Client: A tryptophan with an arginine beside it marks the site on this target, a Clan AA aspartic protease from the TACK group.

The target sequence is: MSCSESYDEARRPPAPKVAAELENPVTGRGLKTALYLDTGFDGTILLTSDLWEKLELGLAELDEDVYALHGGYLPVRLTPALARVSICGAWRGLVKVYLHPLARRALLGRGIVNRLYAYLAGPEGRLVVSRAPLGPGGPPGARNKCQKPGV

The starting nanobody is: QVQLVETGGGLVQAGGSLRLSCAASGRTSSPSIMAWFRQAPGTEREFVALIIKTGAAVYADSVKGRFVISRDNDKNMAYLQMNSLKSEDTAIYYCGASLWLDIDDDNPEADIDYWGQGTQVTVSS

The two are predicted to dock like this:
Amino acid sequence: MSCSESYDEARRPPAPKVAAELENPVTGRGLKTALYLDTGFDGTILLTSDLWEKLELGLAELDEDVYALHGGYLPVRLTPALARVSICGAWRGLVKVYLHPLARRALLGRGIVNRLYAYLAGPEGRLVVSRAPLGPGGPPGARNKCQKPGV
Amino acid sequence: QVQLVETGGGLVQAGGSLRLSCAASGRTSSPSIMAWFRQAPGTEREFVALIIKTGAAVYADSVKGRFVISRDNDKNMAYLQMNSLKSEDTAIYYCGASLWLDIDDDNPEADIDYWGQGTQVTVSS
Repeated sequence: MSCSESYDEARRPPAPKVAAELENPVTGRGLKTALYLDTGFDGTILLTSDLWEKLELGLAELDEDVYALHGGYLPVRLTPALARVSICGAWRGLVKVYLHPLARRALLGRGIVNRLYAYLAGPEGRLVVSRAPLGPGGPPGARNKCQKPGV
Repeated sequence: QVQLVETGGGLVQAGGSLRLSCAASGRTSSPSIMAWFRQAPGTEREFVALIIKTGAAVYADSVKGRFVISRDNDKNMAYLQMNSLKSEDTAIYYCGASLWLDIDDDNPEADIDYWGQGTQVTVSS
């Protein structure tokens, strides 16, 4: 299963994002949101306080102490919880997710990205993700030296 | 290193109940996840249920409402109470444990670090 997602054109420069469905596996509370691709984040999914509260993830909270550096030097405690995740229908699983109390955007990190084949068609403003290997040149029609992005 | 031993399997009539137990032993700390999988002849091993240290549980759709997973962290035990059993529940049931939580629905076995030898459950009509 694969999907193709347009970048968030409201951001400067435009940012790759992917549609996701998140669910509290204890309560069944779910929602749909965008996750911004960030290979610099070494976890699975980073959540904002708003998404955390809407999902009631405090009821699926884990008892681990996890810290990250905000701005490279300020330690911030991340709150882990168990969540069911669907990444645009291409990947589904049950994973540990993290609340960052200062986060402004929800992120998709290496903990899930490393389980996918992801193709960034930057000139087209398009992200393609797949469970299966993409061809050596990427998805069909994704990149051509003479072809301009149609989006 | 964690060793897992399942008990409680057997033959049961359709509509009946069984309770499986899984004892985890070894020098490692208590596993983050304890889980049950099952495998019928000629099929791949499939997820049944898991439980984390806090007691939160997740179930496969096929068993939700009929099976209950529980856990005793002090004894490093996990239990699977199986009610309203059906012939399609016939399988070898494996206990699994992981130090990590992340389970890929399309390849859930790959995310389990330790497996027991399994216990047979047979549901007759």

How do they meet?

Consultant: All structures and outcomes here are computed predictions, not lab measurements. Numbering is sequential along each chain, with no antibody scheme. The binder's CDR3 pairs backbone to backbone with the target strand running from W91 to K96, and its aspartates reach target R84, R115 and R131. CDR2 rests against target P25, L62 and L94. Each trial mutates the best design so far, the template, and is compared with it.

Client: Binder V58, in CDR2, lies against target P25 and L94. Is V58Y an upgrade?

Consultant: No, a predicted downgrade. The variant has no reliable placement on the target, so its contacts are unknown. A tyrosine ring may be too bulky for the space valine occupies.

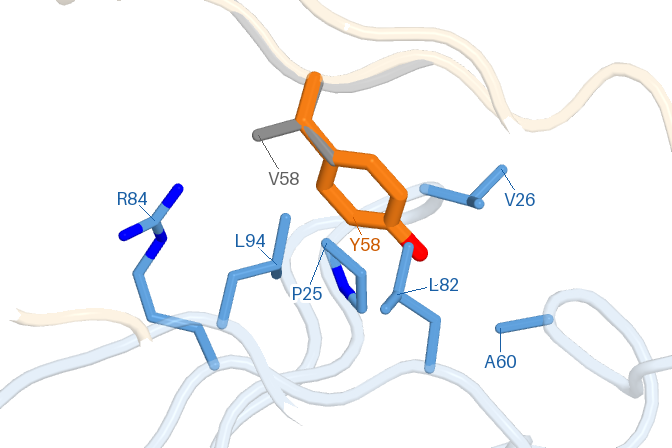
V58Y laid onto the template's pose, with the old side chain gray, the new one orange, and target residues, including P25 and L94, blue. Throughout, dashed lines are the polar contacts of just the one model drawn; the discussion ignores those that don't recur across predictions.

Client: In CDR3, D105 forms a salt bridge with target R84, touches R92 and G93, and shares a backbone hydrogen bond with R92. Your verdict on D105N: tighter, looser or the same?

Consultant: Much looser, by prediction, and no dependable pose emerges. Asparagine keeps roughly the same shape but drops the charge, which suggests that pairing with target R84 matters.

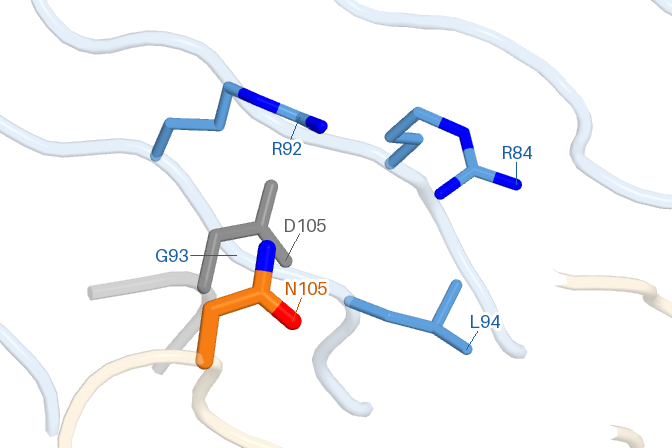
D105N beside target R84, R92 and G93.

Client: Binder A56, in CDR2, grazes target V26, while L101, in CDR3, leans on target K96. Can A56R with L101Y be regarded as beneficial?

Consultant: No, the pair is predicted to be detrimental. The complex is too uncertain to read, and neither mutation can be blamed alone. Arginine might sit poorly beside the target's nonpolar V26.

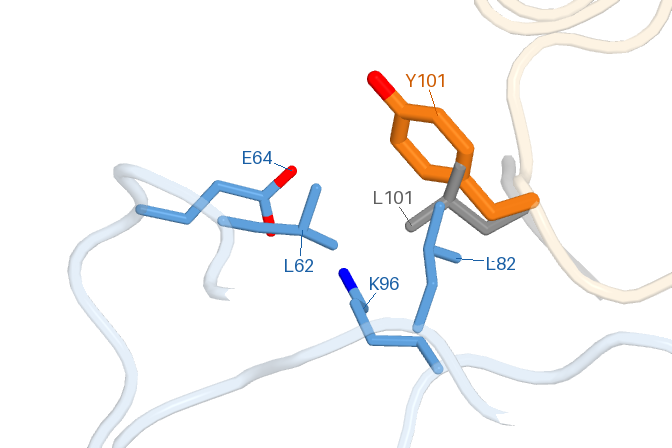
L101Y among target L62, E64, L82 and K96.

Client: Now L101Y comes with D105E, changing the leucine on target K96 and the aspartate paired with target R84. Does this variant bind less well than the template?

Consultant: No, it is predicted to bind better, and both mutations enter the template. Binder Y101 covers target L62 and L82 as well as K96. E105 keeps the backbone bond and forms salt bridges with both target R84 and R92. Binder D106 also gains a salt bridge to R92 while losing its packing against R131, and binder I52 moves from target L62 to L82. The larger ring and the longer acid could each help, but the credit cannot be divided.

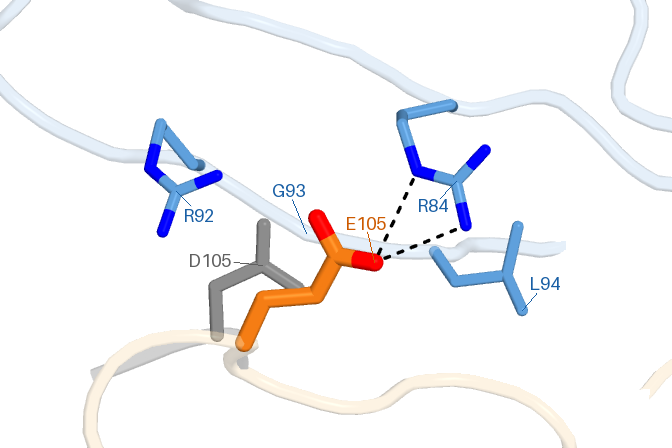
D105E with target R84, R92, G93 and L94.

Client: So binder Y101 now touches target L62, L82 and K96. Does Y101D weaken binding?

Consultant: Yes, sharply, in the prediction, leaving no trustworthy pose. Despite the nearby lysine, a short, charged side chain is probably a poor partner for two leucines.

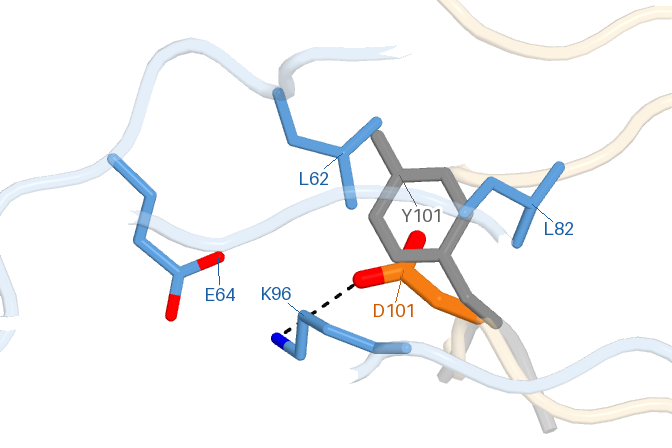
Y101D near target L62, L82 and K96.

Client: Against those same three target residues, is Y101I an upgrade?

Consultant: No, more of a predicted sidegrade, so tyrosine stays. Isoleucine still reaches target L62, L82 and K96. Nonpolar coverage of this patch appears to matter more than an aromatic ring or a hydroxyl.

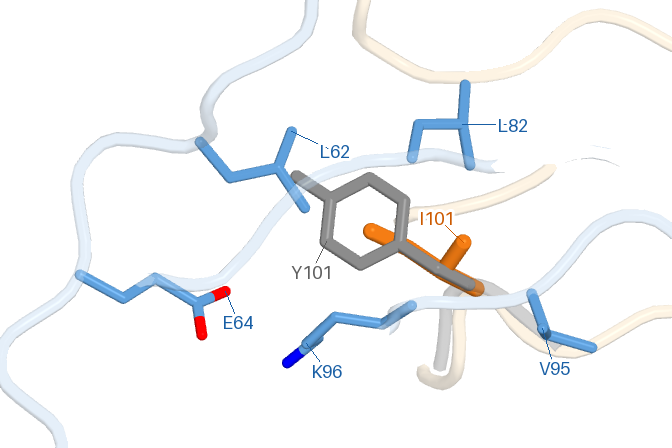
Y101I alongside target L62, L82, V95 and K96.

Client: Binder D104, in CDR3, rests on target W91, hydrogen bonds to it, and forms a salt bridge with R131. Is D104Y tighter, looser or the same?

Consultant: Far looser, as modelled. Y104 leaves those partners to lie against target L94, taking over the backbone bond that binder I103 makes in the template. Binder D102 also loses its hold on target V95 and K96. The loop seems to slip along the strand, and added CDR2 contacts with target P25, V26 and L62 do not make up for it.

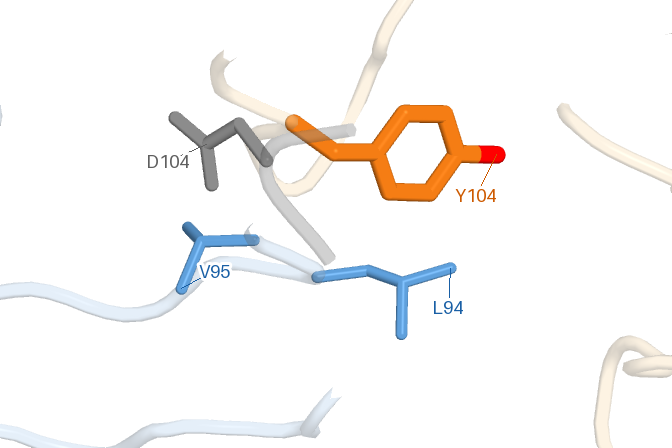
D104Y by target L94 and V95, with the old binder laid onto the new pose.

Client: Also in CDR3, I103 makes that backbone bond to target L94, and D111 pairs with R115 on a target helix. Is I103L with D111S beneficial?

Consultant: No, it is computed to be detrimental. L103 keeps the bond and adds packing against L94, but S111 finds no lasting partner. Binder D102 takes up target R115 and loses its bond to the K96 backbone, while binder D106 loses its salt bridge to R92. Removing one acid may rearrange the others, though the two mutations are not separated.

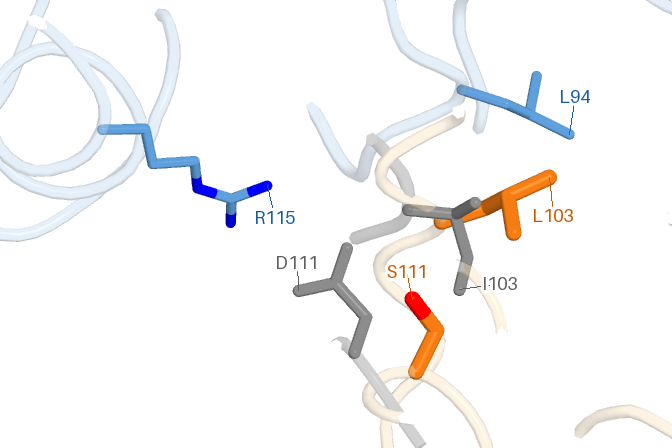
I103L and D111S with target L94 and R115.

Client: Binder D106, in CDR3, lies against target R92 and pairs with its charge. Does the D106P variant bind less well than the template?

Consultant: Yes, far less well, according to the prediction, with no convincing placement. Proline removes the charge and constrains the backbone, and either could disturb the loop.

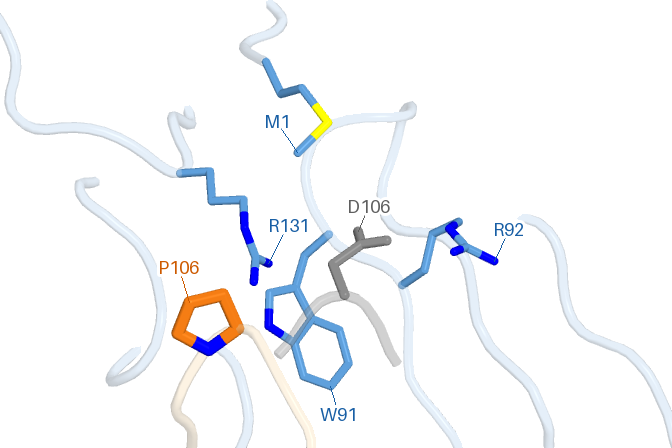
D106P laid onto the template's pose near target W91, R92 and R131.

Client: Back to binder D104, on target W91 and R131, and binder D111, on target R115. Does D104Q with D111E weaken binding?

Consultant: Yes, a large loss is predicted, and the pose is unresolved. Since D111E keeps its charge, neutralizing position 104 is the likelier cause, but the extra length at 111 cannot be excluded.

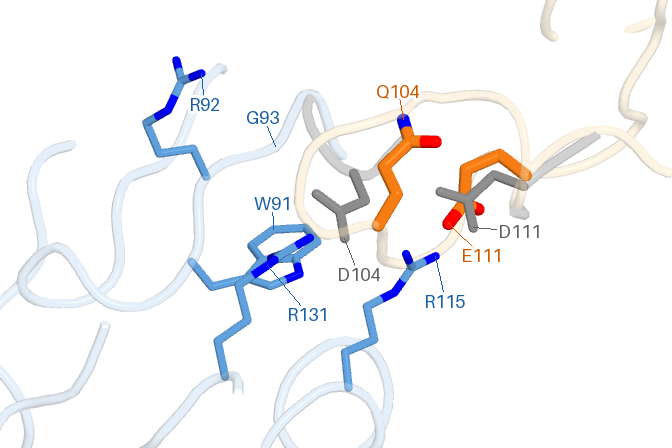
D104Q and D111E laid onto the template's pose, with target W91, R115 and R131.

Client: Is D106Y an upgrade, putting a ring in place of the aspartate that pairs with target R92?

Consultant: No, a steep predicted downgrade. Y106 touches target W91, R92 and R131, but the salt bridge is gone, and binder I52 loses target L82. Together with the proline result, this suggests that charge is worth more here than added surface.

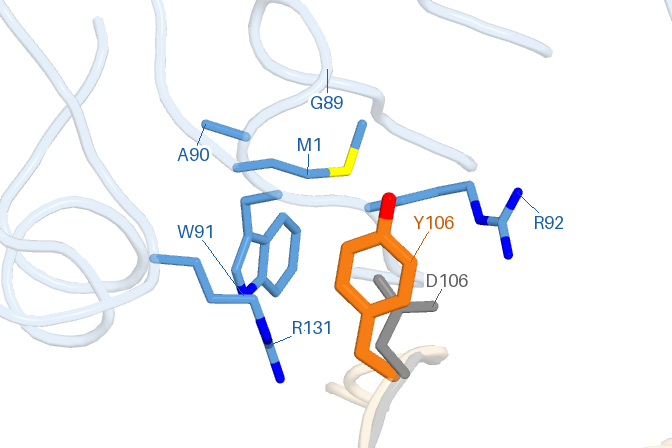
D106Y amid target W91, R92 and R131.

Client: Binder I103 holds target L94 through its backbone. What is the verdict on I103W: tighter, looser or the same?

Consultant: Predicted binding is much looser. W103 retains the bond and leans on L94, but binder Y101 loses target K96 and binder E105 loses target G93. The bulky indole may displace its neighbours, although these modest changes do not fully explain so large a drop.

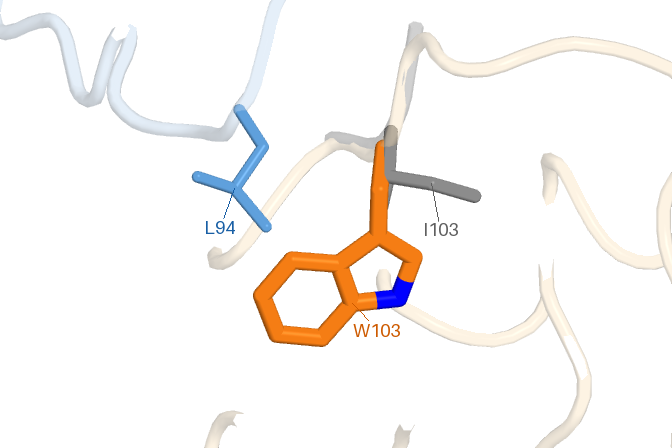
I103W next to target L94.

Client: Can Y101R be considered beneficial, replacing the tyrosine on target L62, L82 and K96?

Consultant: No, it is expected to be detrimental. Arginine makes no persistent contact with the target. Both charges now fare worse here while isoleucine holds level, which points to a preference for nonpolar packing.

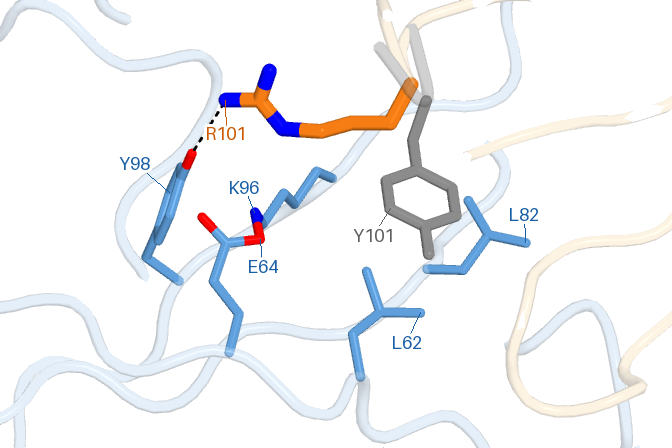
Y101R with target L62, E64, L82 and K96.

Client: Binder T54, in CDR2, only brushes target L62 and L82, while D104 engages target W91 and R131. Does a variant with T54L and D104F bind less well than the template?

Consultant: Yes, less well in the prediction, and the pose shifts. L54 settles against target L62 and D63. F104 takes the backbone bond with target L94 from binder I103, and binder D102 lets go of target V95 and K96. The resemblance to D104Y casts suspicion on the ring at 104, but the effect of T54L alone is unknown.

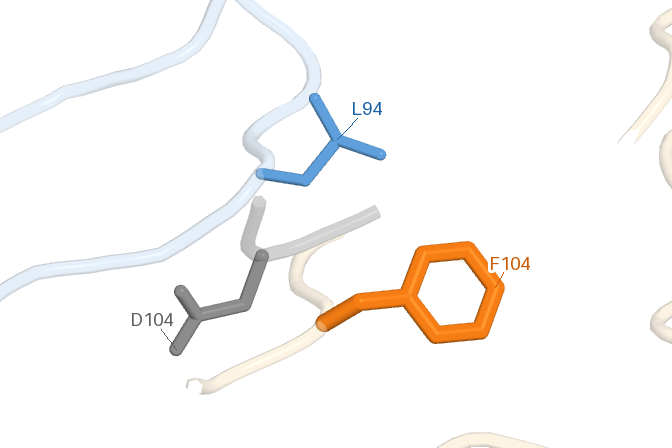
D104F beside target L94, with the old binder laid onto the new pose.

Client: Binder A56 has no stable target contact in the template. Does A56I weaken binding?

Consultant: No, it greatly strengthens predicted binding and joins the template. I56 reaches P25 in a target loop. The larger nonpolar side chain probably fills space that alanine leaves empty, at no cost to other contacts.

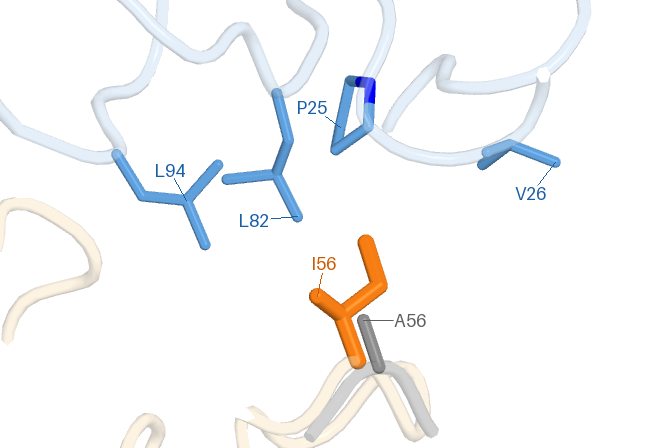
A56I near target P25, V26, L82 and L94.

Client: Binder I52, in CDR2, sits against target L82 and L94. Is I52T an upgrade?

Consultant: Yes, a predicted upgrade, and it is kept. T52 touches target L62 instead, while binder T54 gains a hydrogen bond to the backbone of target E61 and packs against L62 and D63. Binder I56 gives up target P25, and Y101 gives up target L82. The smaller residue may let CDR2 settle closer to the target loop around L62.

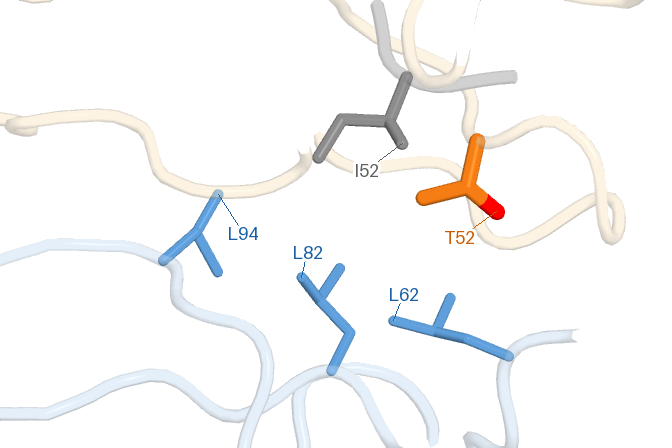
I52T with target L62, L82 and L94.

Client: Which design is best overall?

Consultant: The one carrying I52T, A56I, L101Y and D105E. It is predicted to bind far better than the start, with a confidently modelled interface.

Its sequence is: QVQLVETGGGLVQAGGSLRLSCAASGRTSSPSIMAWFRQAPGTEREFVALITKTGIAVYADSVKGRFVISRDNDKNMAYLQMNSLKSEDTAIYYCGASLWYDIDEDNPEADIDYWGQGTQVTVSS

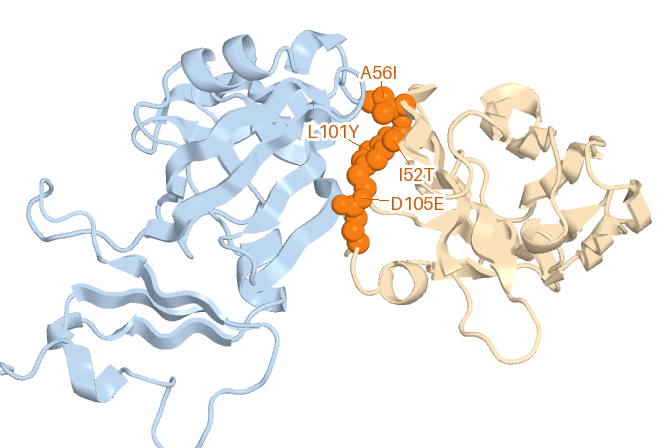
The whole final complex, with the target pale blue, the binder pale orange, and side chains that differ from the start as orange spheres.

Client: What does this target want from a binder?

Consultant: The predictions favor an acidic CDR3 aligned with the target strand. Binder I103 and E105 pair with the backbones of target L94 and R92, and binder D102 bonds to the backbone of K96. Binder acids then meet the target's arginines: D104 with R131 beside W91, E105 with R84 and R92, D106 with R92 and R131, and D111 with R115.

Next to that, they favor nonpolar side chains of fitting size: isoleucine at 56 against target V26, A60 and L82, valine at 58 on L94, and tyrosine or isoleucine at 101 over L62 and K96. In the final design, that tyrosine also hydrogen bonds to target D63. Small threonines at 52 and 54 suit the target loop from E61 to D63.

They disfavor losing the acid at 104, 105 or 106, placing a charge at 101, and putting a large ring at 58 or 103. Extra contacts appear to help only when the strand pairing and its salt bridges survive.